Mutating an antibody Fv against a YARHG domain-containing protein

The target was a YARHG domain-containing protein from a Gammaproteobacteria bacterium, possibly just one domain of the full protein. Its site was a largely helical surface, flanked by loops, that mixed charged and aromatic side chains.

Target sequence: MNIPISVSECEQIGRFHYLLASGHYNGDGQMTAVEKKEFFIDARHWFERAYVYGGSDFSRRYTKICEEHIAELNKKCRPAPALYAVQTNA

Starting Fv: VH: EVQLVESGGGLVQPGKSLKLSCEASGFSFKYYNMHWVRQAPGRGLESVAYINFGGSDIKYADAVKGRFTVSRDNAKNLLFLQMNILKSEDTAMYYCARLTPSSSYWGQGTMVTVSS VL: DIQMTQSPSSLPASLGDRVTINCQASQDIYGFLNWYQQKPGKAPKLLIYYTNYLADGVPSRFSGSGSGRDSSFTISSLESEDIGSYYCQQSYSSPYTFGPGTKLEIK

Predicted structure:
């Protein structure tokens, strides 16, 4: 028997990961950019699931917001030596 | 850098107990759900135990329910697996793993051999 | 617990072949499906997450697809470094469970 997870549950899980990545749960200053990115990736996918199943405007907006956070964190997580090596070899 | 270091494996007789430890570093351990995964020699990966970040949600594989207990100490960045009433089929490499739907970090494993 | 099956159990293939491994969950897992590669003596390495996203540093010859209970993993052109065991793993419900594995061998 396949019972789909509810839109509300998907949104709650997404919100939890989003708040973790954003620092709402105690000590966000201890998370690295890589850790924050991983939580935003998971939040993004749960919000996407909620939007697909329920058409929630909240989840659609937060899917995009998570994508923006991930893109910004990708700039911070990229190793500087790799970028330097590519530039100097070109 | 994420590091997970298991310890406490060894050779034990059937029916005896063993306690595994995993020391975590390089990440915010208290925010992560943690897993024990085992692999018998020449066999596939098998989930053994799960514990959420706060320790309030715990799951076990059917084969170990009632015999194994997972716990964590978030202040010391430690994950534990208490293994009681060990059987020969528990012989495996035991991994401490930090698994999320989008990421995977594993220790080197600690070997448990249950043999007469 | 969500049970995972995987086929084939062993897969001999030639360099340059397109290789496909199939995985099935005992229930819908809503795209929460990962693929791992394991080399002898090493811990598993995540290749694909959320059905079809490549993990950082994973070559583009690896891909995944799927919906509902069914997922597949593909290597578009097999290379010698791809020898090893491959596992699917559902990440929908704890405990996360693994398929029985596929041993990929170069013939």
């Amino acid at each position: 028997m396949n019972i789909p997870i509810s839109v509300s549950e998907c949104e709650q899980i997404g919100r939890f990961h989003y708040l973790l990545a954003s620092g709402h749960y105690n000590g966000d200053g201890q998370m690295t950019a890589v850790e924050k990115k991983e939580f935003f990736i998971d939040a993004r996918h749960w919000f996407e699931r909620a939007y697909v199943y329920g058409g929630s405007d909240f989840s659609r907006r937060y899917t995009k917001i998570c994508e923006e956070h991930i893109a910004e964190l990708n700039k911070k997580c990229r190793p500087a030596p790799a970028l330097y090596a590519v530039q100097t070899n070109a | 850098e994420v590091q997970l270091v298991e310890s406490g494996g060894g050779l034990v007789q059937p029916g005896k107990s063993l306690k595994l430890s995993c020391e975590a570093s390089g990440f915010s351990f208290k925010y992560y759900n943690m897993h024990w995964v085992r692999q018998a020699p020449g066999r596939g990966l098998e989930s053994v135990a799960y514990i959420n970040f706060g320790g309030s949600d715990i799951k076990y594989a059917d084969a170990v329910k009632g015999r194994f207990t997972v716990s964590r100490d978030n202040a010391k960045n430690l994950l534990f697996l208490q293994m009681n009433i060990l059987k020969s089929e528990d012989t495996a490499m035991y991994y401490c793993a930090r698994l999320t739907p989008s990421s995977s970090y594993w220790g080197q494993g600690t070997m448990v051999t249950v043999s007469s | 617990d969500i049970q995972m099956t995987q086929s084939p159990s062993s897969l001999p293939a030639s360099l340059g072949d397109r290789v496909t491994i199939n995985c099935q969950a005992s229930q819908d897992i809503y795209g929460f499906l990962n693929w791992y590669q394991q080399k002898p003596g090493k811990a598993p390495k995540l290749l694909i997450y959320y059905t079809n996203y490549l993990a950082d540093g994973v070559p583009s010859r690896f891909s995944g697809s799927g919906s509902g209970r069914d997922s597949s993993f593909t290597i578009s052109s097999l290379e010698s470094e791809d020898i090893g065991s491959y596992y699917c793993q559902q990440s929908y419900s704890s405990p996360y469970t693994f398929g029985p594995g596929t041993k990929l061998e170069i013939k």

The structures and binding outcomes here are all computational predictions, and none came from an assay. Numbering is sequential along each chain, not by an antibody scheme. Antibody residues are marked heavy or light, and unmarked residues belong to the target.

In the starting model, the heavy chain faced Phe16, Leu20 and the acidic run of Glu35, Glu38 and Asp42, while the light chain lay mainly over Arg44, His45, Trp46 and Arg49. Each mutant was compared with the parent, meaning the best design up to that point.

1. Heavy Tyr32Lys replaced a CDR-H1 tyrosine that hydrogen-bonded to Glu35 and packed against Glu35 and Phe39. The calculation strongly disfavored it. No reliable binding mode emerged, suggesting that a positive charge near the glutamates could not substitute for the ring.

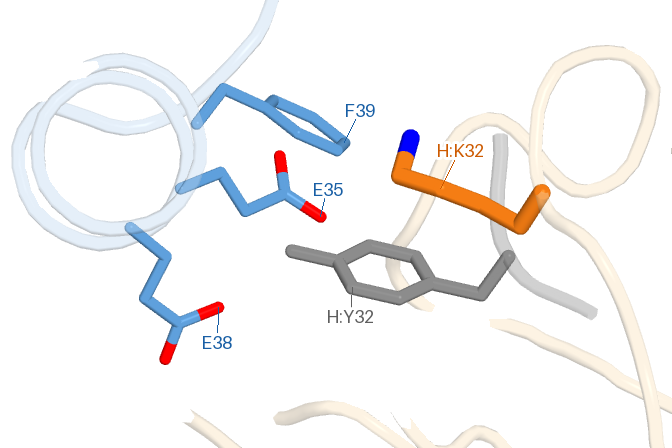
Heavy Tyr32Lys, with the old side chain in gray, the new one in orange and target Glu35, Glu38 and Phe39 in blue. Dashes in these pictures mark polar contacts in a single prediction; the description keeps to bonds found in a majority of the models.

2. Light Tyr53Lys, in CDR-L2, removed a ring that hydrogen-bonded to Arg44 and rested on His45. The computed effect was neutral, and the parent was kept. The lysine found no lasting partner, so the tyrosine's contacts seemed dispensable.

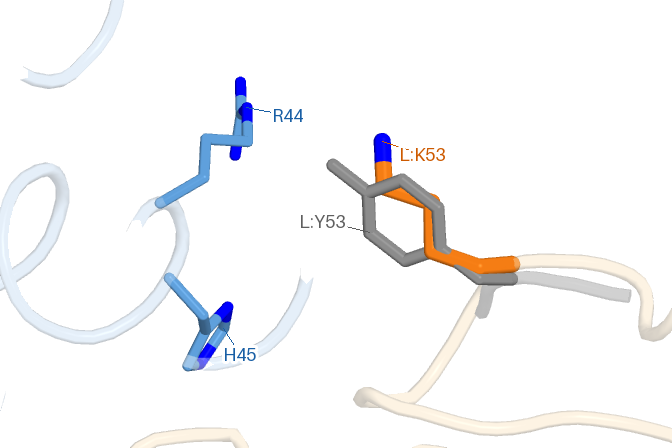
Light Tyr53Lys beside target Arg44 and His45.

3. Heavy Thr100Lys lengthened a CDR-H3 residue that only grazed Asp42. It was strongly favored by the calculation and became the parent. The lysine packed along Glu38 and Phe39, hydrogen-bonded to His17 and formed a salt bridge with Asp42. Its reach probably let it fill underused space while delivering a positive charge to an acidic patch.

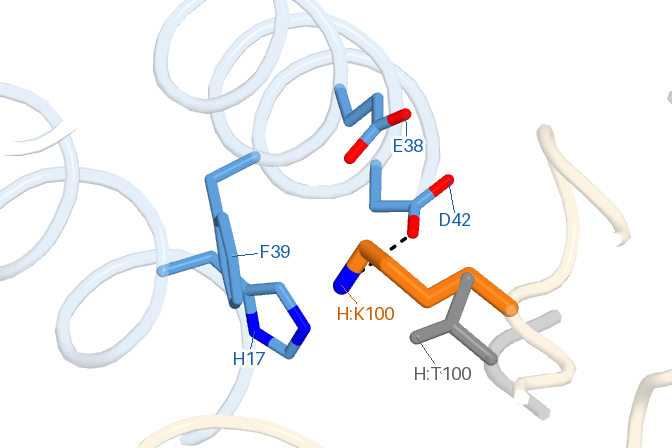
Heavy Thr100Lys with target His17, Glu38, Phe39 and Asp42.

4. Heavy Arg98Leu took away the CDR-H3 salt bridge to Glu38. This was computed to be highly unfavorable. The complex could not be modelled with confidence, plausibly because leucine offered the carboxylate neither charge nor hydrogen bonds.

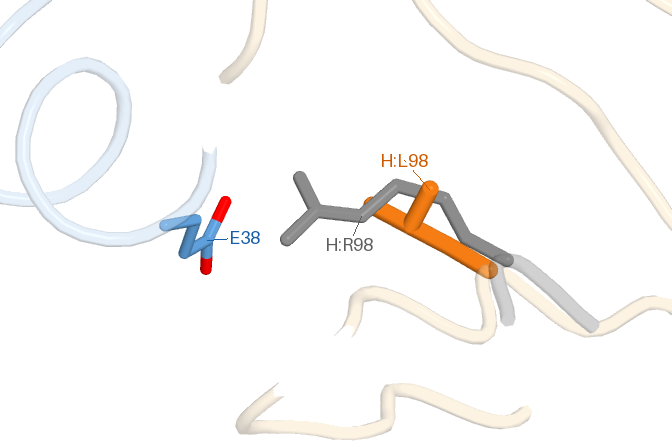
Heavy Arg98Leu, laid onto the parent's pose, near target Glu38.

5. Light Phe32Asp/Thr51Ala changed a CDR-L1 ring lying against Trp46 and a CDR-L2 threonine with no persistent target contact. The calculation favored the pair, and both were carried forward. Light Asp32 hydrogen-bonded to His45 and formed a salt bridge with Arg49, while light Ala51 stayed off the target. Charge pairing was a plausible explanation, but neither mutation was tested alone.

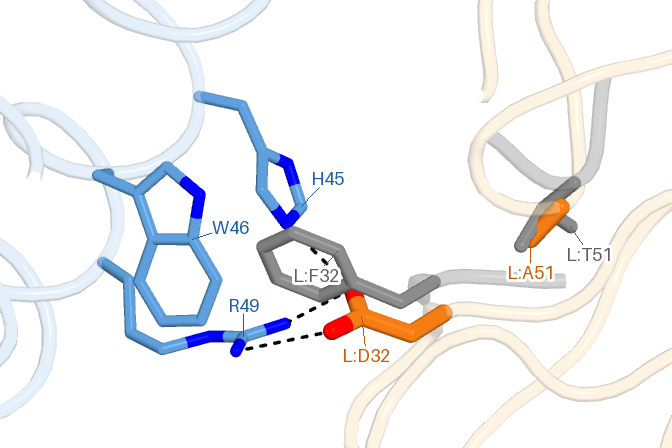
Light Phe32Asp/Thr51Ala with target His45, Trp46 and Arg49.

6. Light Tyr30Gln altered a CDR-L1 residue whose backbone hydrogen-bonded to Arg49. The calculation had no real preference, so the tyrosine stayed. Glutamine kept that bond, added another to Arg49 and packed against Arg49 and Tyr53, but these extra contacts brought no predicted benefit.

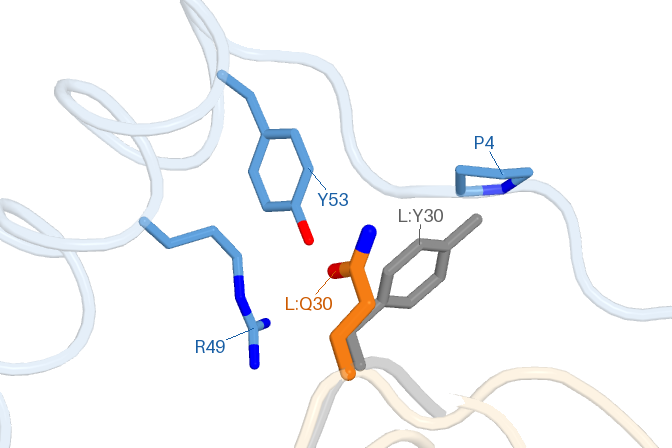
Light Tyr30Gln near target Pro4, Arg49 and Tyr53.

7. Heavy Ser102Phe put a large ring where a CDR-H3 serine sat against Ile41. The mutant was heavily disfavored. It had no dependable pose, and the simplest inference was that the loop lay too close to the helix to fit phenylalanine.

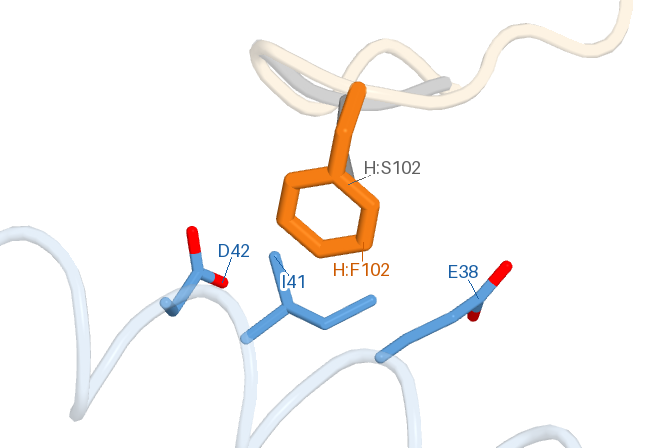
Heavy Ser102Phe with target Glu38, Ile41 and Asp42.

8. Heavy Lys100His exchanged the lysine that bridged His17 and Asp42 and lay along Glu38 and Phe39. The change was computed to be unfavorable. Histidine kept the packing and hydrogen-bonded to Asp42 and the Glu38 backbone, but lost the salt bridge and the His17 bond. A shorter, mostly uncharged side chain apparently did only part of the job.

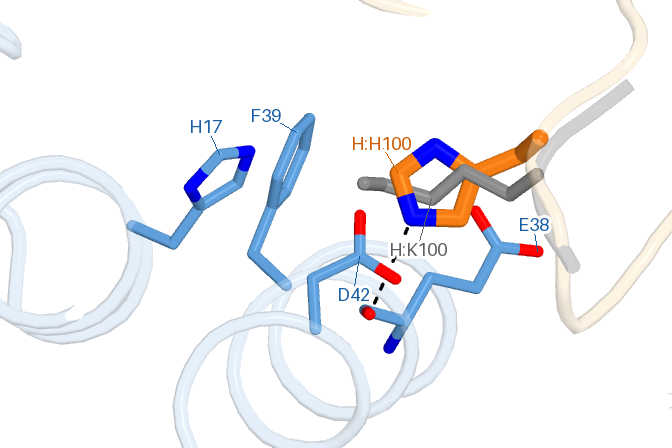
Heavy Lys100His among target His17, Glu38, Phe39 and Asp42.

9. Heavy Phe53Pro/Lys100Ala removed both the CDR-H2 ring on Phe16 and the lysine reaching His17 and Asp42. Together they were strongly disfavored. The proline had no stable contact, and the alanine merely brushed Asp42. Losing the lysine was the likelier cause, given mutants 3 and 8, although this pair could not separate the effects.

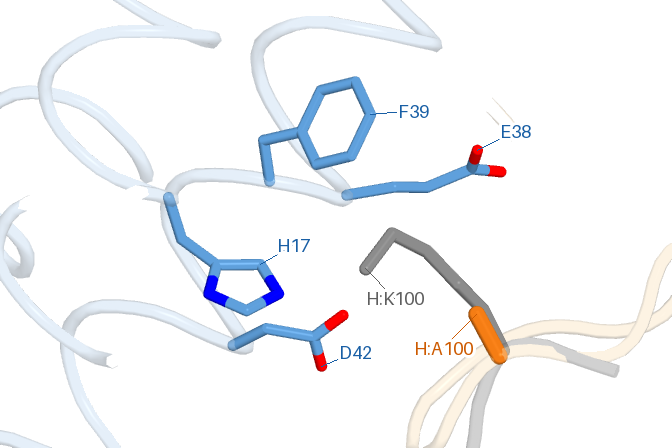
Heavy Lys100Ala with target His17, Glu38, Phe39 and Asp42.

10. Heavy Tyr32Phe/light Asp32His changed a tyrosine that hydrogen-bonded to Glu35 and Glu38, and the aspartate that engaged His45 and Arg49. The combination was computed to be very unfavorable. Phenylalanine still packed on Glu35 and Phe39 but lacked the hydrogen bonds, and histidine only rested against Trp46. Either set of lost polar contacts, or both, could have been responsible.

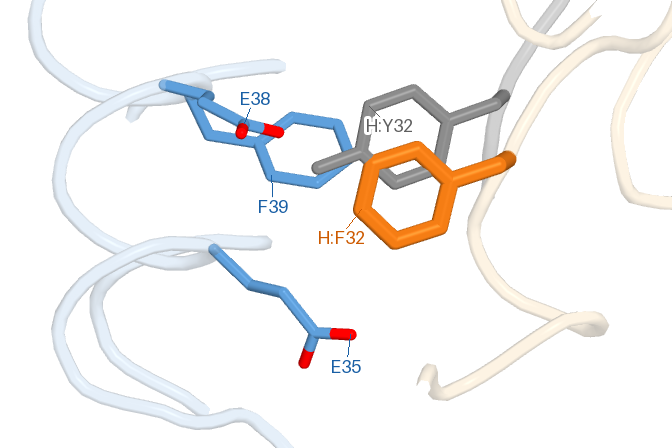
Heavy Tyr32Phe beside target Glu35, Glu38 and Phe39.

11. Heavy Lys30Ser, in CDR-H1, removed a salt bridge to Asp28. The prediction hardly moved, and the lysine was retained. Serine made no regular target contact, so this ion pair with a loop at the edge of the site probably contributed little.

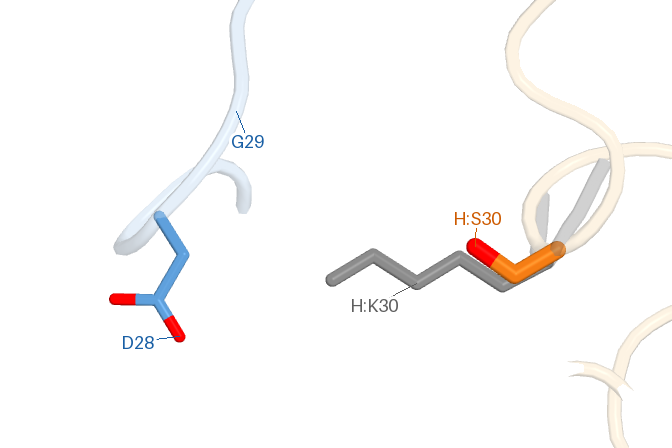
Heavy Lys30Ser near target Asp28 and Gly29.

12. Light Tyr50Gly deleted a CDR-L2 side chain that hydrogen-bonded to Asp42 and packed against His45. The calculation strongly disfavored this mutant. No convincing pose was found, perhaps because glycine left a central gap and loosened the loop.

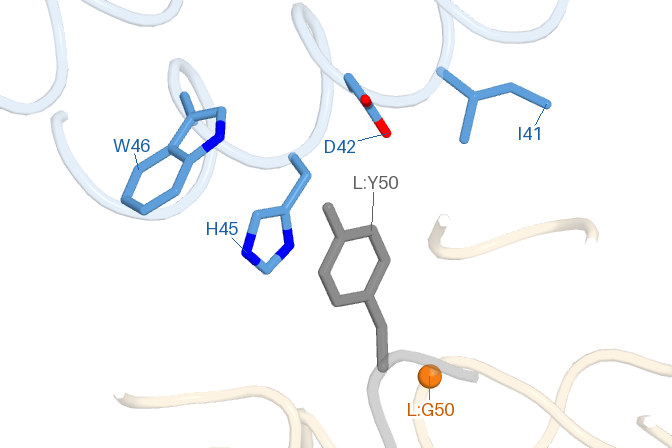
Light Tyr50Gly with target Ile41, Asp42, His45 and Trp46.

13. Light Gly31Asn added a side chain at a CDR-L1 position with no consistent target contact. It was computed to be favorable and gave the next parent. The asparagine hydrogen-bonded to Arg49, while light Tyr30 traded its backbone bond to that arginine for packing. A compact amide likely suited the arginine's hydrogen-bond donors.

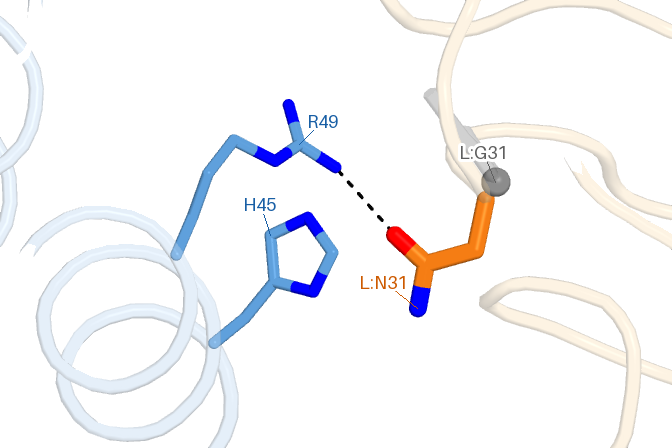
Light Gly31Asn beside target His45 and Arg49.

14. Heavy Phe53Pro, this time alone, removed the ring touching Phe16. It was neither favored nor disfavored, and the parent stood. Proline did not replace the contact, which implied that it mattered little and pointed to heavy Lys100Ala as the main cost in mutant 9.

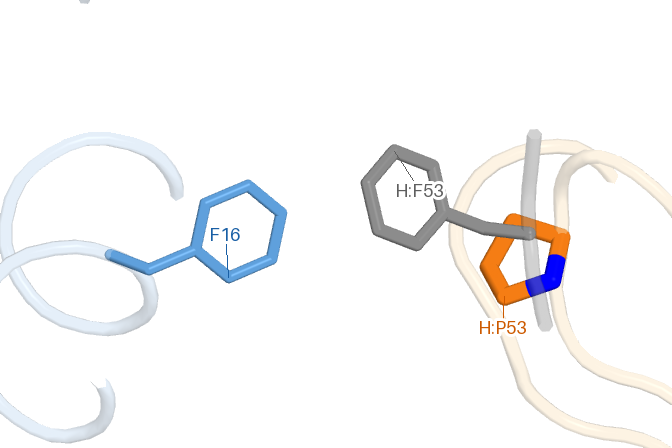
Heavy Phe53Pro near target Phe16.

15. Light Asn31Tyr replaced the amide bonded to Arg49 with a bulky ring. The computed result was sharply unfavorable. The tyrosine formed no stable contact, the pose shifted, and light Tyr92 lost its hold on Ile5. Since glycine had been tolerated here, bulk probably added to the cost of the missing bond.

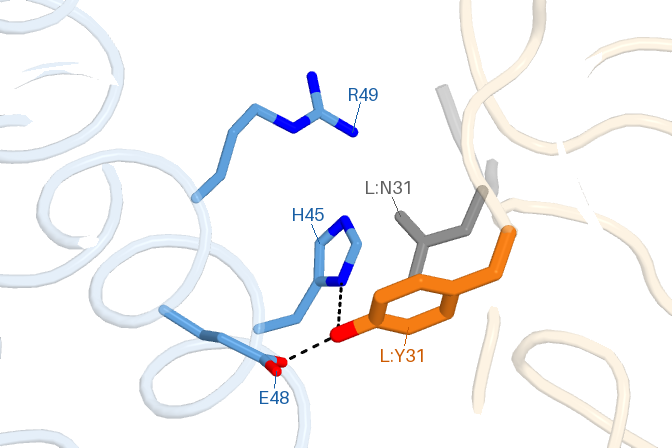
Light Asn31Tyr with target His45, Glu48 and Arg49.

16. Heavy Tyr31Asn shrank a CDR-H1 residue packed against Leu20 and Met31. The calculation was indifferent, leaving the parent in place. Asparagine touched the same two residues, so a ring did not appear necessary.

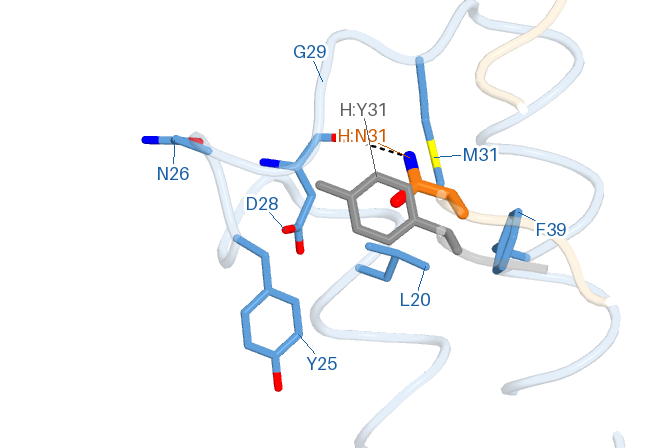
Heavy Tyr31Asn near target Leu20, Asn26 and Met31.

17. Heavy Ser28Met changed a CDR-H1 serine that hydrogen-bonded to Glu35 through both backbone and side chain. It was computed to be about neutral and was not adopted. Methionine kept the backbone bond and packed along Gly29, Gln30 and Met31, possibly offsetting the lost hydroxyl.

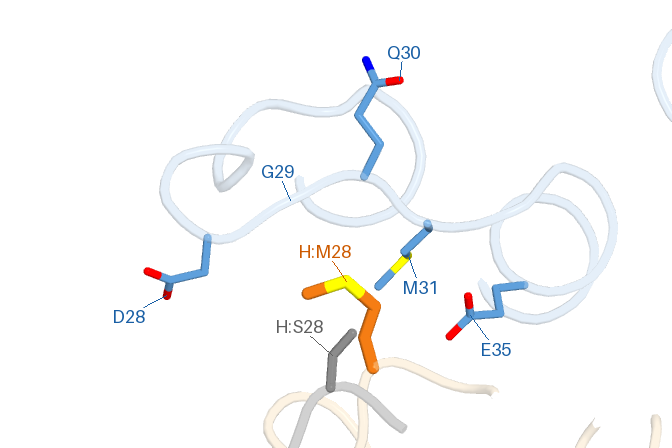
Heavy Ser28Met with target Gly29, Gln30, Met31 and Glu35.

18. Heavy Tyr31Phe removed the hydroxyl from the ring on Leu20 and Met31. Predicted binding was essentially unchanged, and the tyrosine remained. Phenylalanine preserved that packing and also touched Asn26, consistent with a tolerant position.

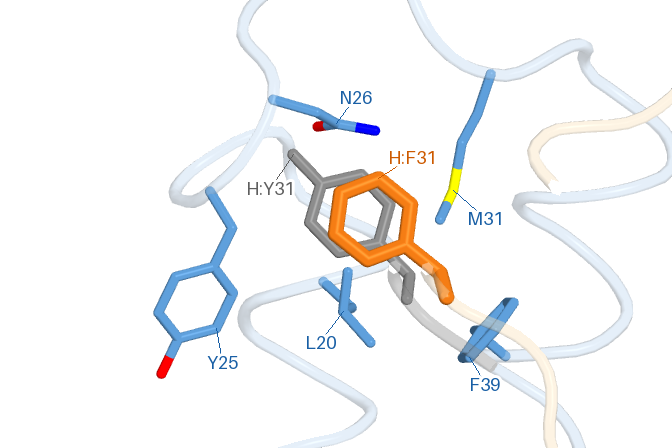
Heavy Tyr31Phe near target Leu20, Asn26 and Met31.

The best design overall was mutant 13, carrying heavy Thr100Lys and light Gly31Asn/Phe32Asp/Thr51Ala. The calculation strongly favored it over the starting Fv and modelled its interface confidently.

Final Fv: VH: EVQLVESGGGLVQPGKSLKLSCEASGFSFKYYNMHWVRQAPGRGLESVAYINFGGSDIKYADAVKGRFTVSRDNAKNLLFLQMNILKSEDTAMYYCARLKPSSSYWGQGTMVTVSS VL: DIQMTQSPSSLPASLGDRVTINCQASQDIYNDLNWYQQKPGKAPKLLIYYANYLADGVPSRFSGSGSGRDSSFTISSLESEDIGSYYCQQSYSSPYTFGPGTKLEIK

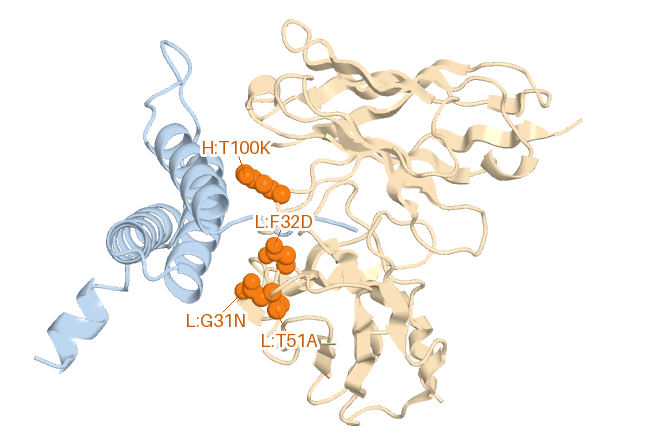
The final complex, with the target in pale blue, the Fv in pale orange and side chains that differ from the start as orange spheres.

For this target, the predictions favored matching charges across the center of the site. The acidic patch was best served by long, positive side chains, with heavy Arg98 at Glu38 and heavy Lys100 reaching Asp42 and His17. Tyrosines were preferred at heavy 32, against Glu35, Glu38 and Phe39, and at light 50, against Asp42 and His45. Around Arg49, the predictions favored a small amide at light 31 and an aspartate at light 32, although the aspartate was only tested alongside other mutations.

The changes to avoid, by the same predictions, were bulky rings at heavy 102 or light 31, loss of the charge at heavy 98 or 100, and stripping the ring from heavy 32 or light 50. Heavy 28, 30, 31 and 53 and light 30 and 53 tolerated the substitutions tried, with no computed gain even where contacts were added.